# Interface replacements in a minibinder designed against MecI

The starting design was an 87-residue minibinder modelled against the methicillin resistance regulatory protein MecI. All structures and effects on binding were computed, and none was measured.

Target sequence: MKIFDSELRVLNVLWEEQEIRASQVCKILEEKIGWNRNTTYTVIKKCIEKGYIERTEPHFICKILLSKEEVQKQSVSNLVEKFFDGSKSEFMKTFLEKQTFTQQEKDELKKMINEWN

Starting binder sequence: SEEKIKKLKELYEKYKDRFAELEKETGEEGFKNPEEFAAMSMGNPKKGNKFAEKLIKFLEKEGLKEEADDFQHVFFDNDPDVDVNLN

The two are predicted to dock like this:
């Protein structure tokens, strides 16, 4: 499953708003990123075609079909495959070495690792 | 479809005096008569986008949110897909 950045912008709106009209998606994306209605409707229709969202009538209501968690899982898997030859350990090593973490983030990571069997 | 065209012409007739004023203000031929209004409202992104935006703003300003949504649905659902930077 390949989710384009443009499609993800629509999905992010619907993960927050759940079930709203395409006209409301247009208003949100115009304000946040300056998309015109042609662009937004085009991307919405692509998301419907790919089965990411469902359209219901009347009023072109958009309902999210993909879970945010499933999309996150798939995106990380794709990144690992594409840039780390499928090695989760090389990905994690690079991520931990190259990113700056707050103390709270470090504490949360340590807790997760300690609870991992 | 024939139902969409009928609804668009009914919308035009309901607000014809206001659309006559809007045609004078904007120069958009889509406000000239019910036939042009229906034709432009069915979608033409190169020619109709400016008309569509003016109509949506008019309807919302008049407190006609449902009519603005119904028009957006008709116009942009039928609009040809545009090139989008999908990166």
């Amino acid at each position: 499953m390949k989710i384009f950045d443009s499609e993800l912008r629509v999905l992010n709106v619907l993960w927050e708003e759940q079930e709203i009209r395409a006209s409301q998606v247009c208003k949100i994306l115009e304000e946040k990123i300056g998309w015109n209605r042609n662009t937004t409707y085009t991307v919405i229709k692509k998301c419907i075609e790919k089965g990411y969202i469902e359209r219901t009538e009347p009023h072109f209501i958009c309902k999210i079909l993909l879970s945010k968690e499933e999309v996150q899982k798939q995106s990380v898997s794709n990144l690992v495959e594409k840039f780390f030859d499928g090695s989760k350990s090389e990905f994690m090593k690079t991520f931990l070495e190259k990113q700056t973490f707050t103390q709270q983030e470090k504490d949360e990571l340590k807790k997760m690792i300690n609870e991992w069997n | 479809s024939e139902e969409k065209i009928k609804k668009l012409k009914e919308l035009y007739e309901k607000y014809k005096d206001r659309f006559a004023e809007l045609e004078k203000e904007t120069g958009e031929e889509g406000f000239k008569n019910p036939e042009e209004f229906a034709a432009m409202s069915m979608g033409n992104p190169k020619k109709g986008n400016k008309f569509a935006e003016k109509l949506i703003k008019f309807l919302e300003k008049e407190g006609l949110k449902e009519e603005a949504d119904d028009f957006q649905h008709v116009f942009f659902d039928n609009d040809p897909d545009v090139d989008v930077n999908l990166n």

Binder helix 4 formed the centre of the interface, presenting acidic side chains to MecI Arg21 and Arg55 and resting Phe76 against MecI Arg37, Asn38 and Tyr41. Helix 3 flanked target Arg37, while the C-terminal loop ran past target Thr42 and Val43 to Phe4. Each mutant was compared with its parent sequence, the best design at that point, and replacements were carried forward only where stated.

## Helix 4 and its flanking contacts

Gln72 to Tyr was combined with Asn85 to Phe. Gln72 had touched MecI Ser23 and hydrogen-bonded to Arg37, whereas Asn85 only grazed target Ser6. In predicted binding, the mutant was far inferior to the parent sequence. No reliable complex emerged. A ring may have fitted poorly in the glutamine's polar site, although the two effects were not separated.

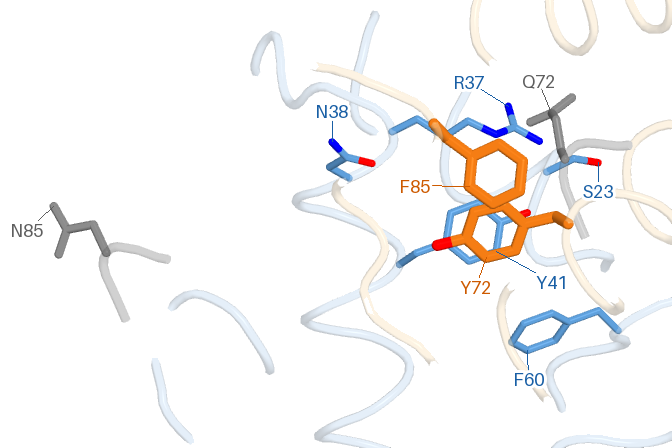
Gln72 to Tyr and Asn85 to Phe with MecI Ser23, Arg37 and Tyr41 (old side chains gray, new ones orange, target residues blue). Dashes in these pictures mark polar contacts in a single prediction; the text counts only contacts that most of the models share.

Ile56 to Leu and Val82 to Ala altered residues lying against MecI Arg37 and Asn38, respectively, with Val82 also making a backbone hydrogen bond to target Thr42. When both were introduced, computed binding was greatly weakened. The binder could not be placed with confidence, perhaps because reshaping one aliphatic side chain and shortening the other loosened the packing.

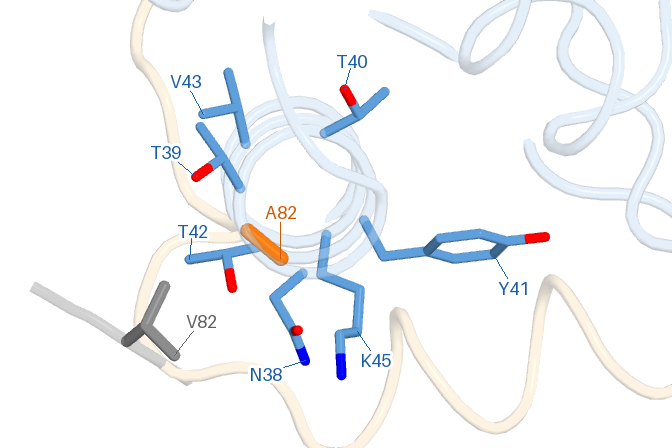
Val82 to Ala, overlaid on the parent pose, near MecI Asn38, Thr39 and Thr42.

Glu60 to Asn was paired with His73 to Leu. Glu60 had formed a salt bridge with MecI Lys27, and His73 had hydrogen-bonded to target Arg55 and touched Phe60. Per the model, the pair probably impaired recognition severely. The binding mode was unresolved, and removing polar partners from this basic surface was one plausible cause.

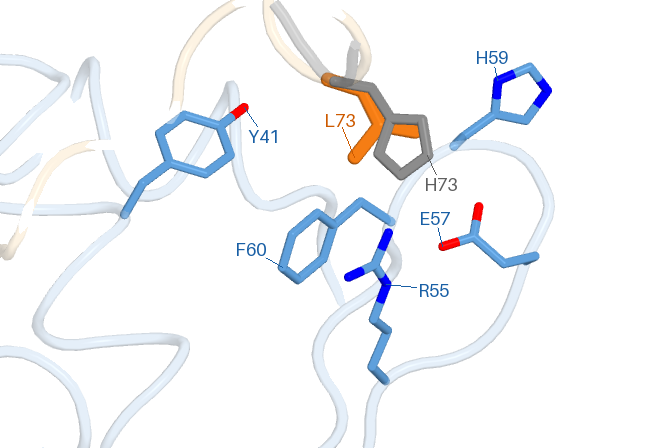
His73 to Leu, overlaid on the parent pose, near MecI Tyr41, Arg55 and Phe60.

Phe76 to Asp and Val82 to Ser replaced the ring lying on MecI Arg37, Asn38 and Tyr41 and the valine beside Asn38. This presumably made the binder much poorer than the parent sequence. No dependable pose was found. Small polar side chains probably could not cover the surface that the hydrophobic pair had buried.

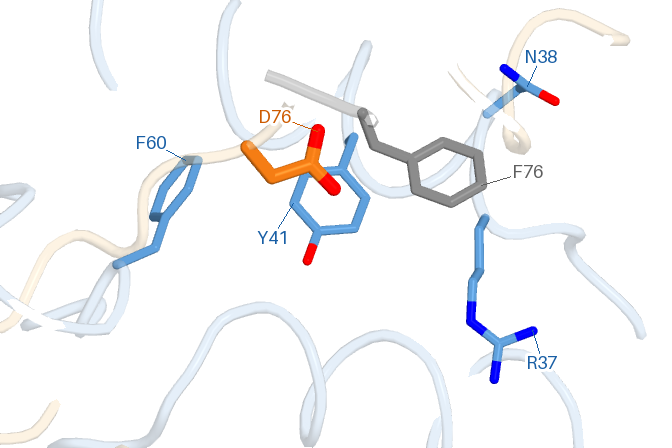
Phe76 to Asp, overlaid on the parent pose, near MecI Arg37, Asn38 and Tyr41.

## Helix 4 opposite MecI Arg21 and Ser23

His73 to Asp changed only the residue contacting MecI Arg55 and Phe60. With this replacement, predicted binding improved, and the mutant became the parent sequence. In a shifted pose, Asp73 formed a salt bridge with target Arg21, hydrogen-bonded to Tyr41 and stayed against Phe60. Binder Asp70 also paired with Arg21, while Glu60 and Asp69 lost their salt bridges. A short carboxylate appeared well suited to linking the arginine and tyrosine.

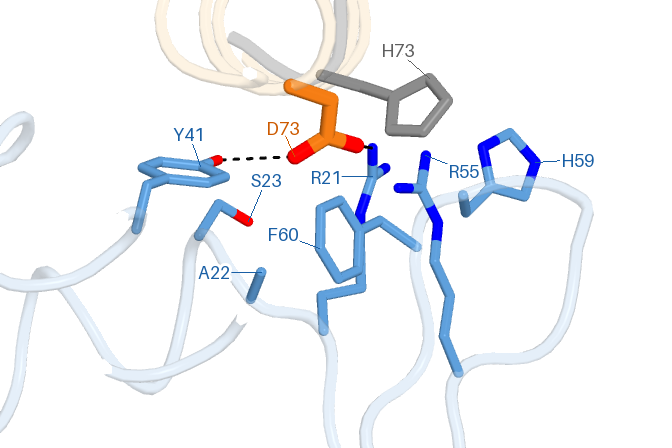
His73 to Asp among MecI Arg21, Tyr41, Arg55 and Phe60.

Asp69 to Ser and Asp73 to Ser exchanged two carboxylates near MecI Arg21, which had hydrogen-bonded to target Ser23 and Tyr41, respectively. The model indicated that recognition was probably much impaired. It gave no trustworthy arrangement of the chains. Serine can form hydrogen bonds but lacks the charge that presumably suited this patch.

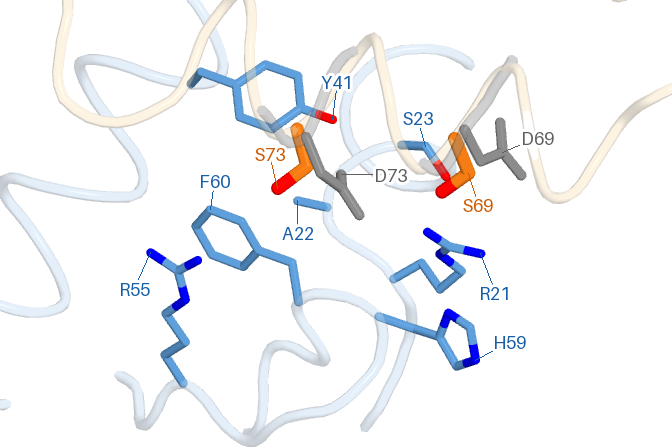
Asp69 to Ser and Asp73 to Ser, overlaid on the parent pose, near MecI Arg21, Ser23 and Tyr41.

Lys65 to Ser accompanied Gln72 to Ser. Lys65 had scarcely reached MecI Gln24, whereas Gln72 contacted target Ser23, Arg37 and Tyr41. In computed binding, the mutant fell far below the parent sequence. The pose shifted, Ser65 brushed target Arg21, and Ser72 kept only the Tyr41 contact, suggesting that serine was too short to span the glutamine's site.

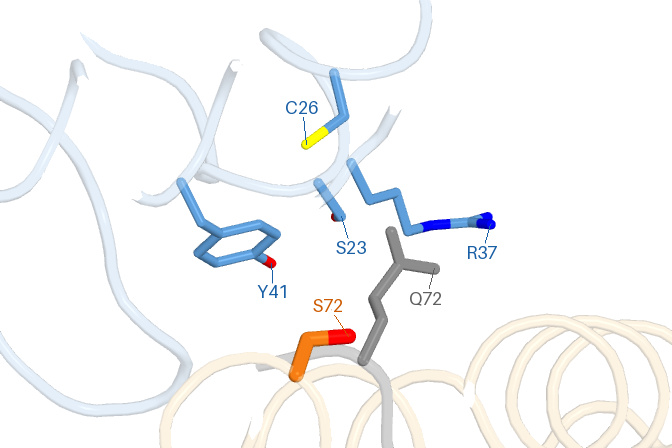
Gln72 to Ser near MecI Ser23, Arg37 and Tyr41.

## The interface rim and the helix 4 core

Glu53 to Pro and Leu86 to Phe affected a salt bridge to MecI Arg37 and a loop contact with target Thr39. When they were introduced, modelled binding was weakened. Pro53 made no persistent contact, and Phe86 lay against target Ser6 instead. The lost charge pair and proline's tendency to distort helices may both have contributed.

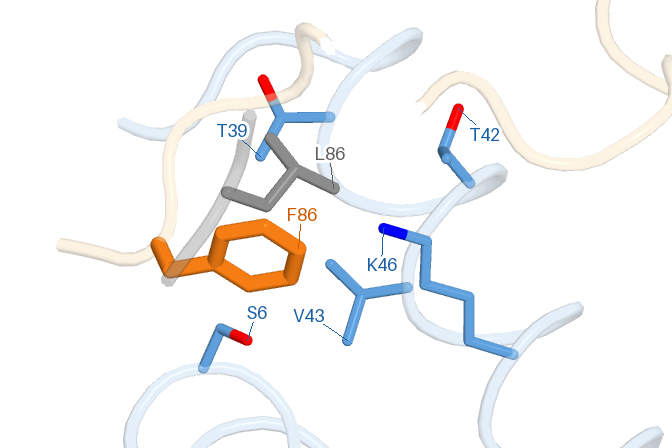
Leu86 to Phe near MecI Ser6, Thr39 and Val43.

Phe76 to Tyr added a hydroxyl to the ring resting on MecI Arg37, Asn38 and Tyr41. Per the model, recognition was probably left about the same, and the replacement was not retained. Tyr76 preserved this packing and gained a backbone hydrogen bond with target Lys45, while binder Pro80 lost its contact with that lysine. The shared ring seemed to matter more than the hydroxyl.

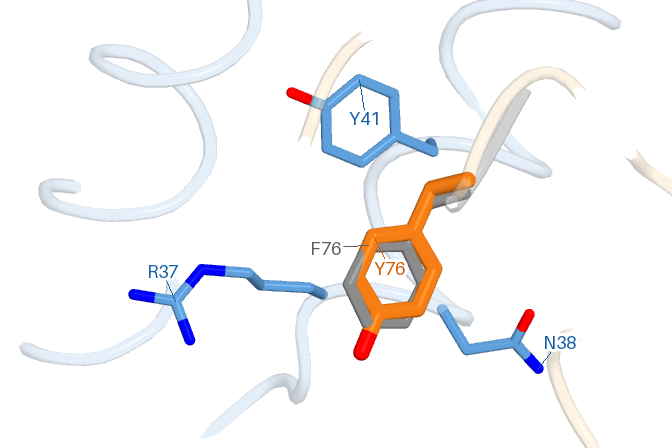
Phe76 to Tyr beside MecI Arg37, Asn38 and Tyr41.

Lys65 to Val was combined with Asp70 to Tyr. Lys65 had grazed MecI Gln24, while Asp70 paired with target Arg21 and hydrogen-bonded to His59. The resulting binder was presumably far inferior to the parent sequence. Its placement was uncertain. Trading a well-engaged carboxylate for a bulky neutral ring was the likelier cause.

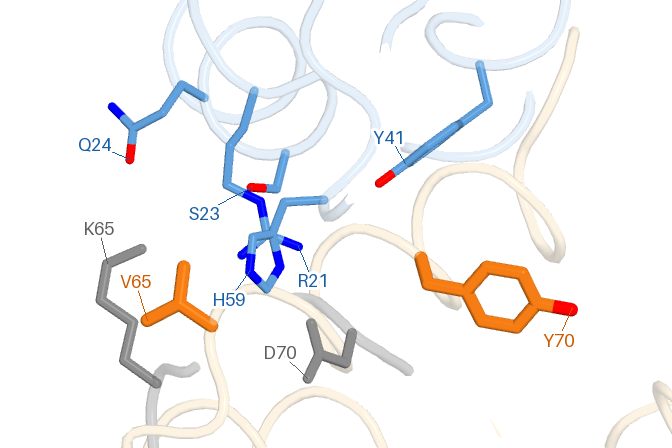
Asp70 to Tyr and Lys65 to Val, overlaid on the parent pose, near MecI Arg21, Gln24 and His59.

Glu60 to Asp and Asp69 to Ile altered a marginal contact with MecI Arg37 and a closer one with target Arg21 and Ser23. With both in place, predicted binding dropped sharply. No convincing complex was obtained, possibly because an isoleucine side chain cannot hydrogen-bond to the serine.

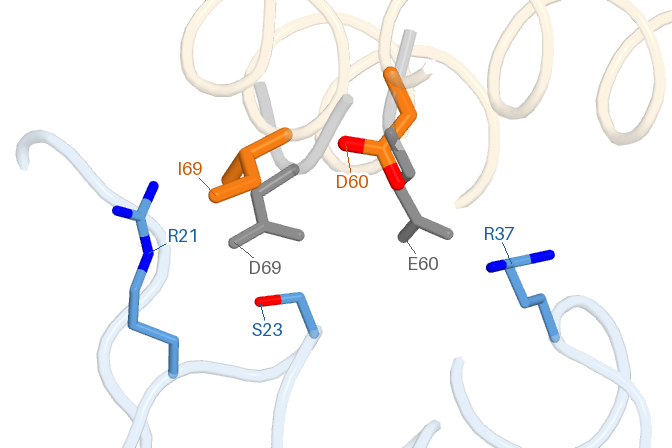
Asp69 to Ile and Glu60 to Asp with MecI Arg21, Ser23 and Arg37.

Glu53 to Tyr and Leu86 to Ile again changed the partners of MecI Arg37 and Thr39. According to the model, they probably impaired recognition. Tyr53 lay against the arginine and hydrogen-bonded to its backbone, while Ile86 had no stable partner. The tyrosine's contacts apparently did not offset the loss of the salt bridge and loop packing.

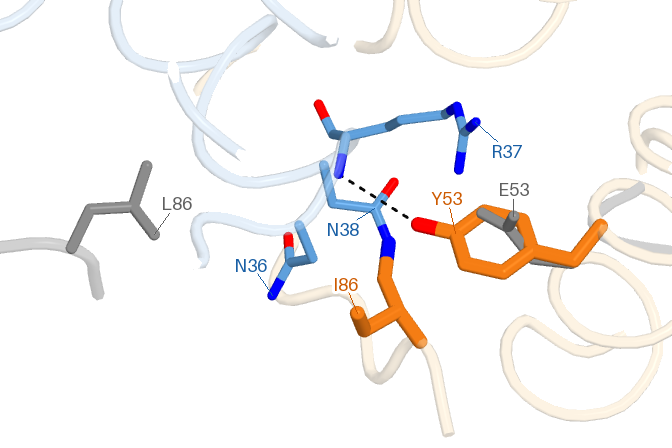
Leu86 to Ile and Glu53 to Tyr, with the parent overlaid on the mutant pose, shown with MecI Asn36, Arg37 and Asn38.

Asp73 to Glu lengthened the acid contacting MecI Arg21, Tyr41 and Phe60, and Phe76 to Met replaced the ring on target Arg37, Asn38 and Tyr41. In expected binding, this mutant was far worse than the parent sequence. Its orientation could not be established. Two more flexible side chains may have defined the core less precisely.

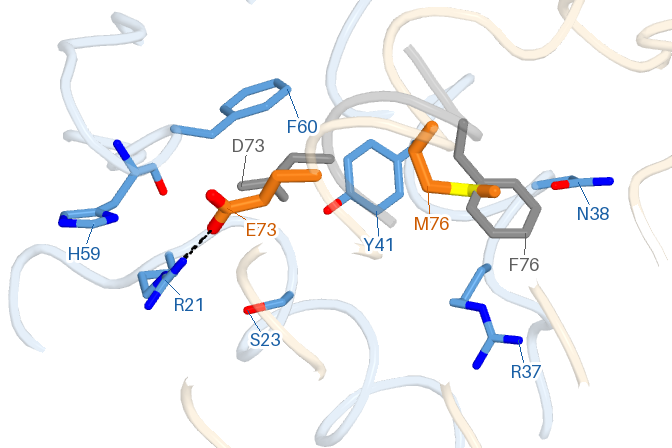
Asp73 to Glu and Phe76 to Met with MecI Arg21, Arg37, Tyr41 and Phe60.

## Helix 4 and the adjoining loop

Phe76 to Tyr was paired with Asp79 to Ala. Phe76 had covered MecI Arg37, Asn38 and Tyr41, and Asp79 only brushed target Lys45. When both were introduced, computed binding improved, and the mutant became the parent sequence. The ring kept its packing, and binder Tyr76, Asp77 and Ala79 made backbone hydrogen bonds with Lys45, although Glu66 and Asp77 each lost a salt bridge. Because Tyr76 alone had been neutral, Ala79 probably supplied the gain, alone or with the tyrosine, perhaps by letting the loop settle.

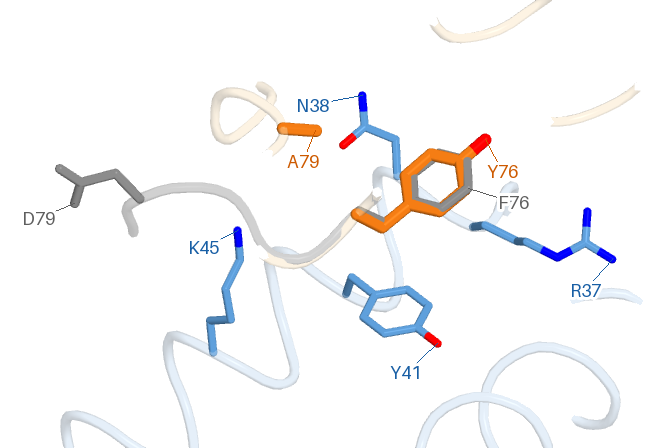
Phe76 to Tyr and Asp79 to Ala near MecI Asn38, Tyr41 and Lys45.

Gln72 to Trp and Ala79 to Trp enlarged the residue contacting MecI Ser23 and Arg37 and the one bonded to target Lys45. Per the model, recognition probably suffered greatly. Trp72 touched Arg37 without a hydrogen bond, and Trp79 met target Asn38. Binder Glu53 lost its salt bridge to Arg37 and Ile56 its packing there, suggesting that the indole at position 72 crowded the arginine.

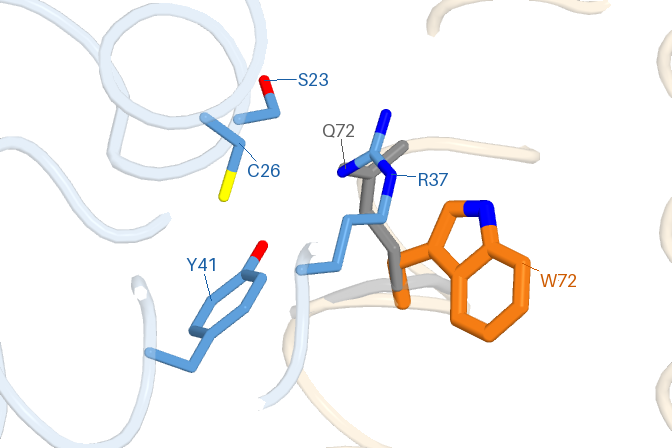
Gln72 to Trp near MecI Ser23, Cys26 and Arg37.

Asp73 to Glu and Asn85 to Leu changed the acid between MecI Arg21 and Tyr41 and a residue skimming target Ser6. The pair presumably made the binder inferior to the parent sequence. Glu73 kept the salt bridge but hydrogen-bonded to target Ser23 rather than Tyr41, and Leu85 remained peripheral. These contacts did not clearly explain the decline.

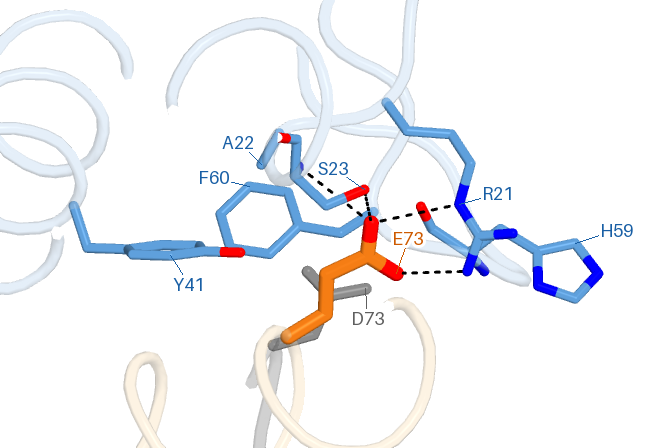
Asp73 to Glu among MecI Arg21, Ser23, Tyr41 and Phe60.

Ala79 to Tyr altered a residue sharing a backbone hydrogen bond with MecI Lys45. On its introduction, predicted binding was essentially unchanged, and alanine was kept. Tyr79 exchanged that bond for packing against target Asn38. This tolerance of a ring suggested that Trp72 had been the main liability in the double tryptophan mutant.

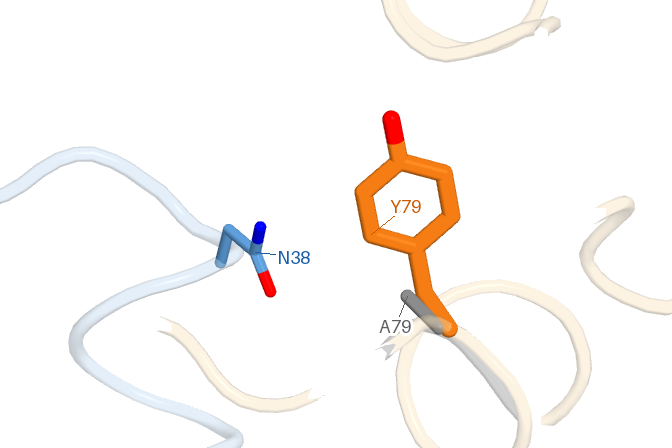
Ala79 to Tyr beside MecI Asn38.

Glu53 to Asp shortened an acid paired with MecI Arg37, and Asp81 to Pro replaced one that touched target Thr42 and paired with Lys45. The model indicated that recognition was probably enhanced, and both replacements were retained. Asp53 kept the salt bridge, while Pro81 only grazed target Asn38 and Thr42. Binder Gln72 gained a hydrogen bond to target Tyr41, but binder Tyr76 and Ala79 lost theirs to Lys45, which now lay near the like charge of binder Lys4. The contacts did not account for the gain, although proline may have stiffened the loop.

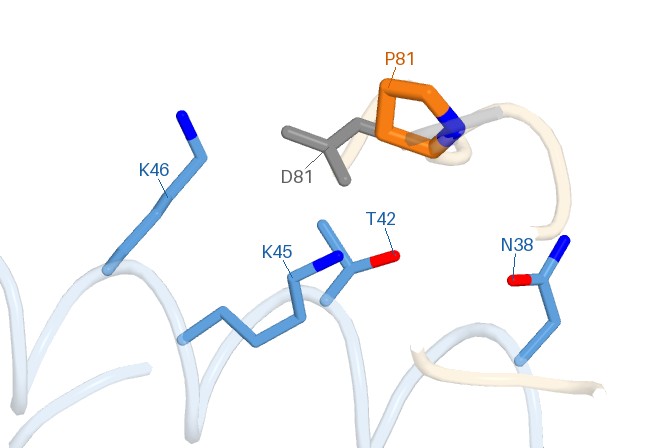
Asp81 to Pro near MecI Asn38, Thr42 and Lys45.

## The interface as a whole

The best design carried Glu53 to Asp, His73 to Asp, Phe76 to Tyr, Asp79 to Ala and Asp81 to Pro. Its interface was modelled with confidence, and its predicted binding ranked far above that of the starting design.

Final binder sequence: SEEKIKKLKELYEKYKDRFAELEKETGEEGFKNPEEFAAMSMGNPKKGNKFADKLIKFLEKEGLKEEADDFQDVFYDNAPPVDVNLN

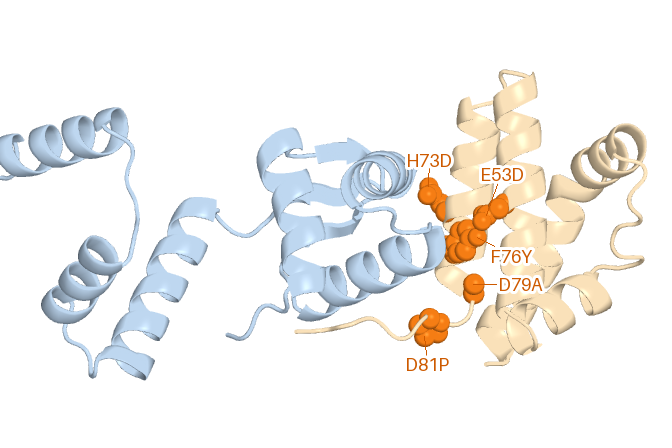
The final complex, with MecI in pale blue, the binder in pale orange and side chains that differ from the start as orange spheres.

The predictions favored an acidic face on binder helix 4, with Asp69 at MecI Ser23, Asp70 and Asp73 at target Arg21, and Asp77 at target Lys45 and Arg55. They also favored glutamine at position 72, a Phe or Tyr ring at 76, and an acid at 53 alongside Ile56 at target Arg37. In the binder loop, hydrophobic Val82, Val84 and Leu86 supplied packing, position 79 accepted Ala or Tyr, and 81 accommodated Pro.

Mutants that neutralized the acids at 69, 70 or 73, lengthened Asp73, resized Gln72, removed the ring at 76, shrank Val82 or replaced Leu86 were all disfavored. Because these replacements came in pairs, each individual preference was less certain than the predicted advantage of Asp over His at position 73.